# Shaping a nanobody interface against a putative pterin-4-alpha-carbinolamine dehydratase

The target, a putative pterin-4-alpha-carbinolamine dehydratase from Micromonosporaceae: MRALFGGRAKHDYLSDALTLLSGWTREGEQIRRTLVIDDTQHAALTERVKVVADALHLRPEISRRADRTQIRVGHGQEPLSEGEVLLAARIEDAYRAVTQS

The starting binder, a nanobody of 119 residues: EVQLVESGGGVVQPGGSLRLSCAASGSIFGIGYNYWYRQAAGIERELIATIQIEGLIMYVDSVKGRFTISRDNSENTMYLQMNSLRAEDTGLYYCAARLERISSSRKYWGQGTLVTVSS

The site was largely helical. Binder L47, L56, M58 and V60 covered a hydrophobic patch formed by target L20, L21, V85 and L86, while binder Y33 rested against target Y13. CDR2 backbone groups hydrogen-bonded to target E82, binder Y35, R98 and K107 converged on target D16, and binder D61 paired with target R96.

Numbering runs sequentially along each chain rather than by an antibody scheme. Each mutant was made from the best binder so far, called the parent, and compared with it. All structures and outcomes were computed, not measured.

## CDR1, CDR2 and the helical face

The first mutant, M58F+I102G, lowered predicted binding sharply. In CDR2, M58 had nestled among target L20, L21 and V85, whereas I102 in CDR3 only grazed target A9. The mutant could not be placed reliably. A rigid ring may fit this patch less well than flexible methionine, though glycine could also have loosened CDR3.

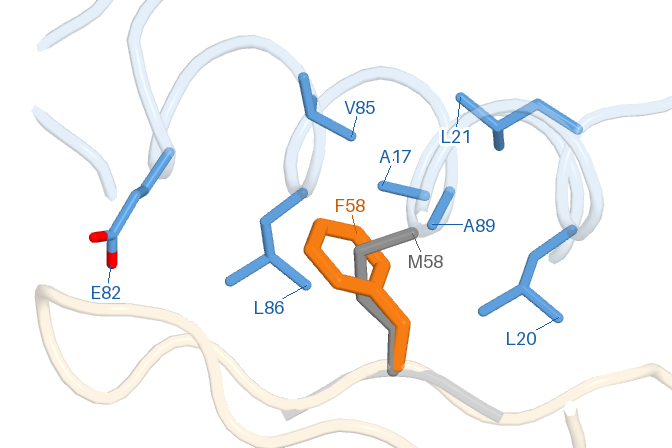
M58F laid onto the parent's pose near target L20, L21 and V85, with the old side chain gray, the new one orange and target residues blue. Here and below, any dashes link polar atoms that lie close in one sampled model; the discussion ignores those that don't recur across predictions.

Y33I+S105A made the nanobody bind far better in the prediction, and this mutant became the parent. In CDR1, I33 kept the contact with target Y13, while position 105 in CDR3 had no lasting contact before or after. Binder Q52 gained target A17 and binder I53 gained target Y13, although the binder's D61 salt bridge disappeared. The smaller residue at 33 may have let CDR2 settle closer, but neither edit was tested alone.

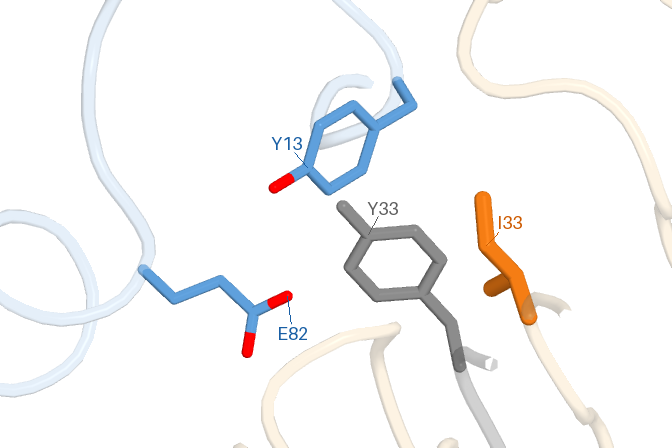
Y33I beside target Y13 and E82.

In the model, I33Y+I102G appeared to leave the binder much worse at binding. Tyrosine still met target Y13, but the new Q52 and I53 contacts vanished, consistent with the ring hindering that CDR2 arrangement. G102 brushed target D12. A hydrogen bond from binder R101 to target Y13 and the restored D61 bridge did not compensate.

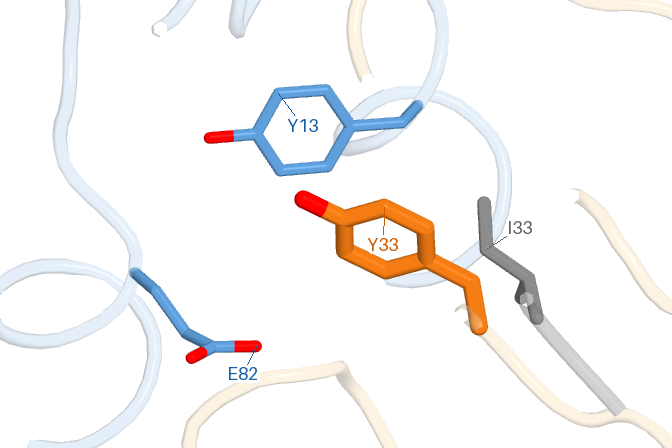
I33Y beside target Y13 and E82.

The model's output for I33Y+M58F was severely impaired binding. The parent's I33 had touched target Y13, and its M58 had lain among target A17, L20, L21 and V85. Rings at both positions may have crowded the interface, but no dependable pose emerged to confirm this.

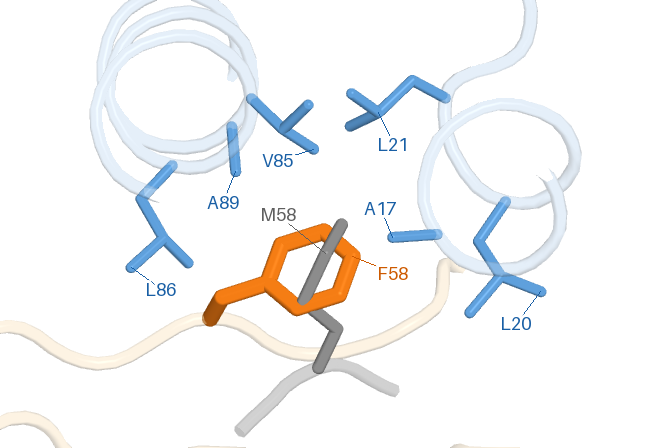
M58F among target A17, L20, L21 and V85.

Incorporating Q52S+M58F was predicted to reduce affinity greatly. Binder Q52 had spanned target L14, A17 and E82, a reach that serine lacks. Two parts of the CDR2 surface changed together, and the resulting pose was too uncertain to separate their effects.

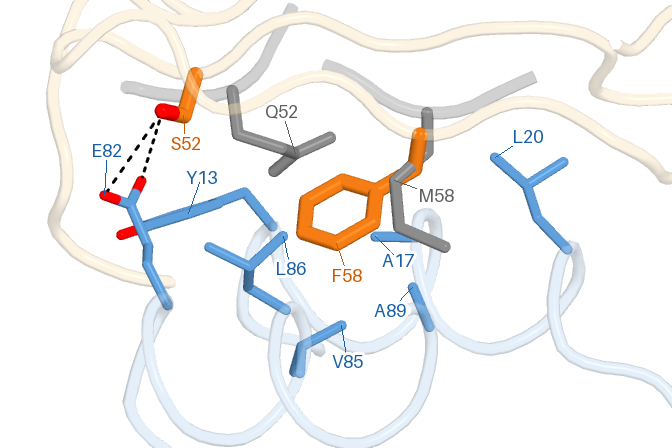
Q52S and M58F near target Y13, A17, L20, E82 and V85.

With M58F+A105S, computed binding came out far weaker than the parent's. F58 kept target A17 and V85 but exchanged target L20 and L21 for L86 and A89. Nearby, binder L56 lost its contact with target V85 and its backbone hydrogen bond to target E82. Because S105 made no stable contact, the ring was the likelier cause.

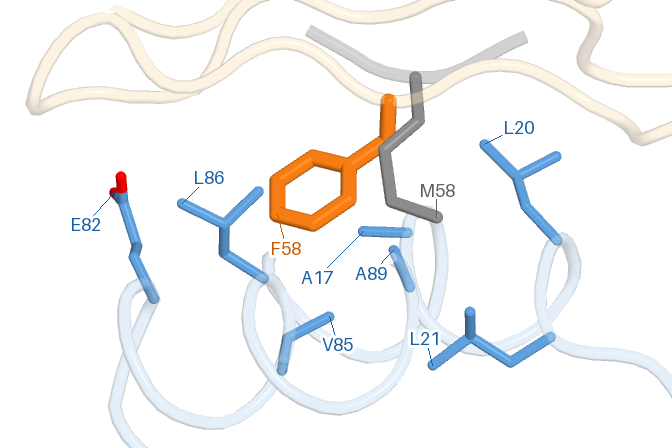
M58F among target L20, L21, V85, L86 and A89.

## Around target E82 and along CDR3

Here L56I+R101K lowered predicted binding. In CDR2, I56 still touched target E82 and L86, but lost target V85 and the backbone bond to E82, and binder Q52 left target A17. Isoleucine branches closer to the backbone than leucine, which may have disturbed the loop. In CDR3, K101 leaned on target Y13, which arginine had only skimmed.

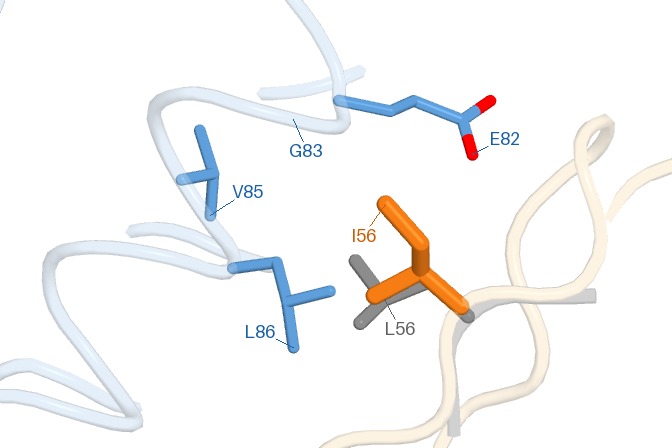
L56I beside target E82, V85 and L86.

Q52S+A105S made the modelled nanobody bind much worse. S52 gave up target L14 and A17, instead touching target Y13 and hydrogen-bonding to target E82, while S105 reached target R8. The pose shifted: binder I53 left target Y13, and both I53 and L56 lost their backbone bonds to target E82. In this parent, the new contacts apparently could not repay those losses.

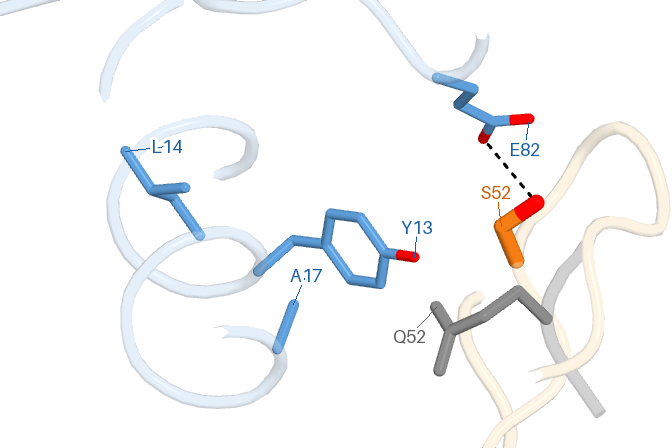
Q52S among target Y13, L14, A17 and E82.

In the model, L56F+R101H appeared to leave the binder worse at binding. F56 retained only target L86, losing target V85 and E82, including the backbone bond. H101 rested on target Y13, and binder Q52 again left target A17. Hydrophobic character alone seemed insufficient at position 56.

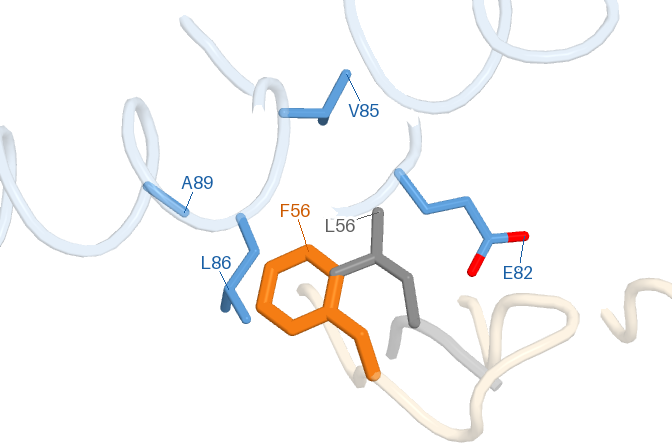
L56F near target E82, V85, L86 and A89.

For I102V+S103G, the model returned essentially unaltered binding, so the parent was kept. Position 102 had no persistent contact with either side chain. S103 had touched target D12, whereas G103 merely grazed target R8, and the binder's D61 bridge returned. These CDR3 side chains seemed to contribute little in this pose.

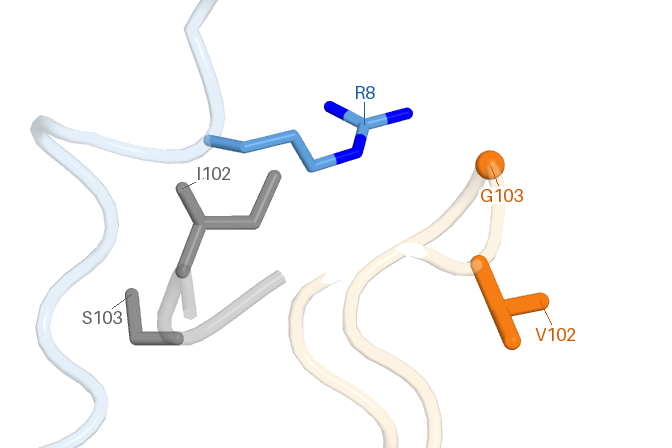
I102V and S103G near target R8, with the parent laid onto the mutant's pose.

## The surface facing target D16, A17 and L20

Incorporating T50F+Q52W was expected to reduce affinity steeply. In CDR2, T50 had scarcely reached the target, while F50 pressed against target D16, A17 and L20. W52 kept target L14 and A17 and traded target E82 for V85 and L86. However, binder I53 left target Y13, and both I53 and E54 lost backbone bonds to target E82. The rings probably propped the loop away from these partners.

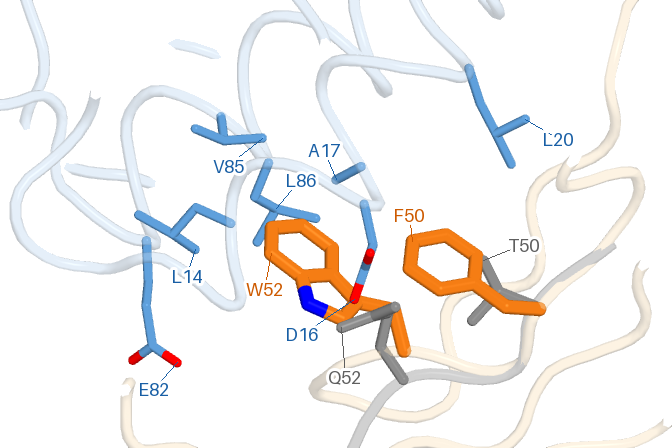
T50F and Q52W near target D16, A17, L20, E82 and V85, with the parent laid onto the mutant's pose.

With T50M+R98V, predicted binding came out far below the parent's, and no trustworthy pose was found. Valine cannot form the salt bridge that R98 in CDR3 had made with target D16, and methionine added bulk near target A17 and L20. Either change could have been responsible.

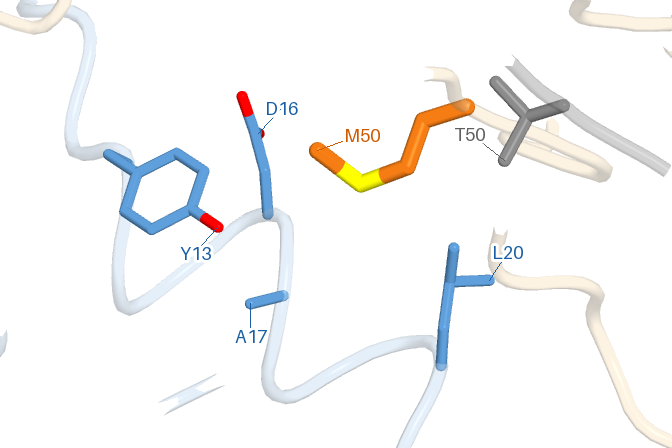
T50M near target Y13, D16, A17 and L20.

Here M58W+R101F lowered computed binding drastically, leaving the pose unresolved. Tryptophan was probably too large for methionine's place among target A17, L20, L21 and V85. The second edit removed a positive charge that had sat lightly against target K10 and Y13, and its share was unknown.

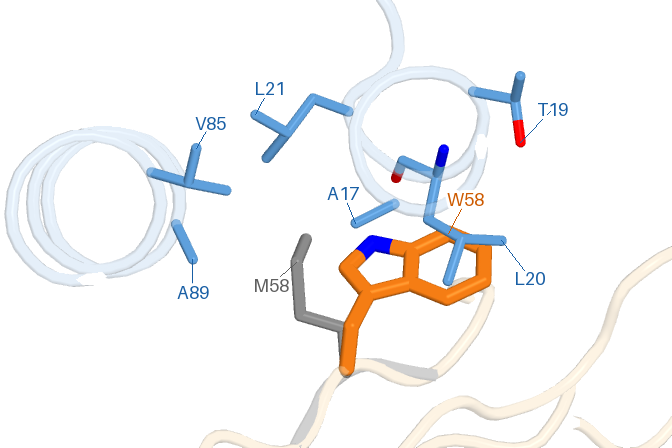
M58W laid onto the parent's pose near target A17, L20, L21 and V85.

## The loops between target Y13 and L86

L56M+R101F made the nanobody bind far worse in the prediction. M56 preserved leucine's contacts with target E82, V85 and L86, including the backbone bond. F101 settled against target Y13, and the binder's D61 bridge reappeared. These contacts did not explain the decline.

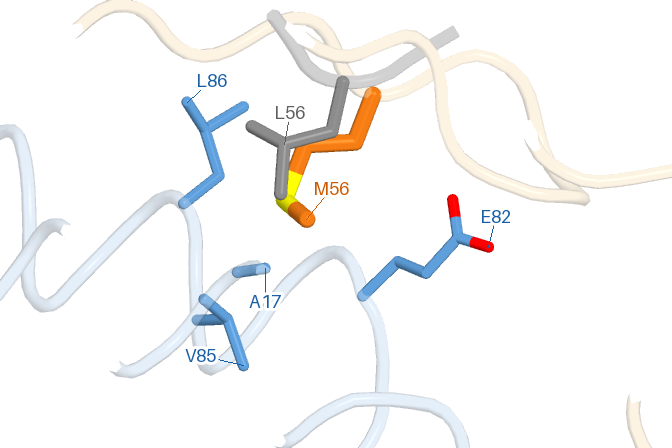
L56M beside target E82, V85 and L86.

In the model, Q52S+I53T appeared to leave the binder much poorer at binding. S52 again met target Y13 and hydrogen-bonded to target E82 in a shifted pose. T53 lost isoleucine's contact with Y13 and its backbone bond to E82. Binder L56 also lost its backbone bond, while binder M58 and V60 left target A17 and L20, respectively. Shrinking two neighbors may have removed too much support from CDR2.

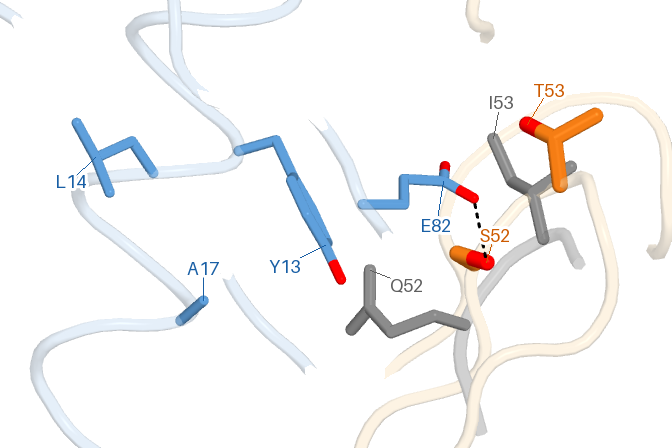
Q52S and I53T near target Y13, L14, A17 and E82.

The model's output for L56D+Y59P was heavily impaired binding, without a credible pose. Aspartate put a negative charge where leucine had touched the target's acidic E82 and hydrophobic V85 and L86, a likely mismatch. Binder Y59 had only brushed target L20, but proline there could have distorted the backbone beside M58.

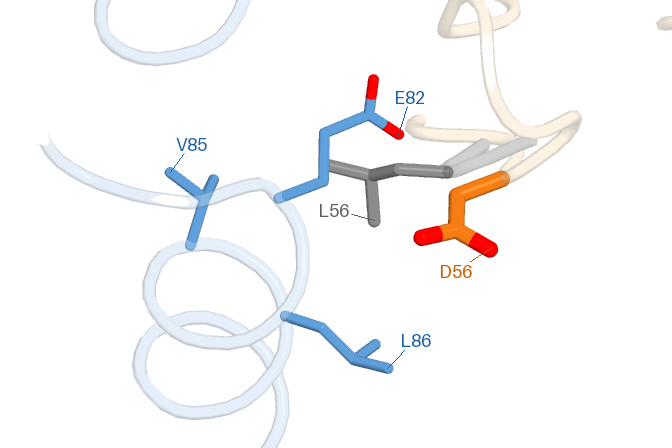
L56D laid onto the parent's pose near target E82, V85 and L86.

Incorporating I53H+M58W was predicted to cut affinity sharply. Histidine replaced a hydrophobic partner of target Y13 with a more polar ring, and tryptophan again enlarged the residue facing target L20, L21 and V85. Crowding at 58 was plausible, but the pose was too uncertain to show it.

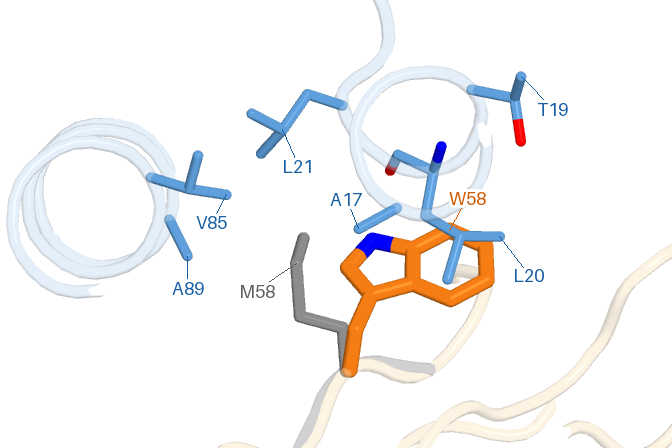
M58W laid onto the parent's pose among target A17, L20, L21 and V85.

With I33Y+Q52S, predicted binding came out stronger than the parent's, and both edits were kept. The pose shifted, with Y33 still on target Y13. S52 gave up target L14 and A17 to touch Y13 and hydrogen-bond to target E82. Binder Y35 and T50 also closed around Y13, with T50 adding a hydrogen bond. These gains apparently outweighed binder I53 losing its hold on target Y13 and E82, and binder L47 leaving target D16. Each edit had appeared in much poorer mutants with other partners, suggesting that the two depended on each other: the small serine may have opened room for target Y13 in a pocket that Y33 helped line.

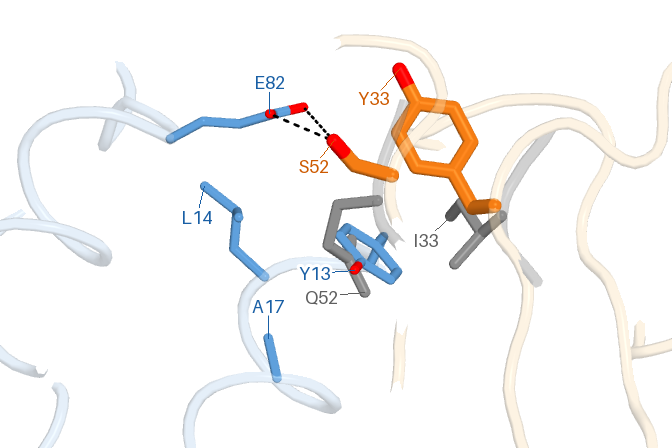
I33Y and Q52S among target Y13, L14, A17 and E82.

## The interface as a whole

The best design overall was the I33Y+Q52S mutant: EVQLVESGGGVVQPGGSLRLSCAASGSIFGIGYNYWYRQAAGIERELIATISIEGLIMYVDSVKGRFTISRDNSENTMYLQMNSLRAEDTGLYYCAARLERISSARKYWGQGTLVTVSS

Because position 33 had returned to tyrosine, it differed from the start only by Q52S+S105A. It was predicted to bind far better than the start, and its interface was modelled with confidence.

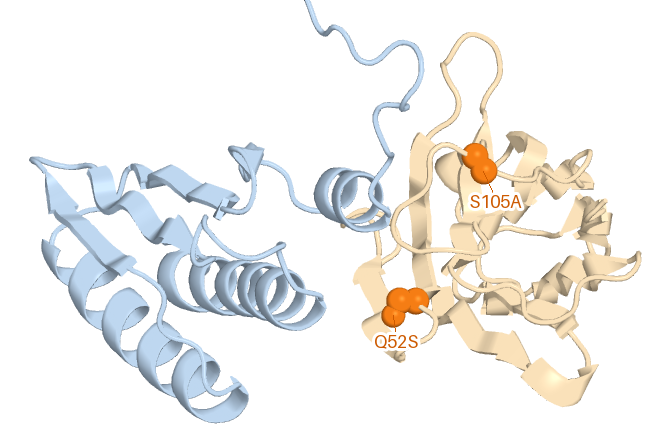
The final complex, with the target pale blue, the binder pale orange and the side chains changed by Q52S and S105A as orange spheres.

The predictions favored a binder that enclosed target Y13 with Y33, Y35, T50 and a small, polar S52 that also hydrogen-bonded to target E82. Positions 33 and 52 seemed best chosen together, with tyrosine and serine ahead of isoleucine and glutamine. On the hydrophobic patch, the preferred binder residues were a flexible methionine at 58 and leucine at 56, supported by framework L47. Target D16 was held by the binder's positively charged R98 and K107 and a hydrogen bond from Y35.

In the final pose, CDR3 also lay along a target loop. Binder R101 formed a salt bridge with target D12, and the backbones of R101 and S103 bonded to those of target Y13 and H11. Every mutant replacing R101 fared worse, though always alongside another edit. Binder A105 had no clear contact role, and the bridge from binder D61 to target R96 did not track the outcomes.

Since all edits came in pairs, advice on single positions remains an inference. The predictions favored keeping the arginines at 98 and 101, and avoiding aromatic rings at 58, bulky residues at 50 and 52, polar replacements at 53, proline at 59, and a change of shape or charge at 56.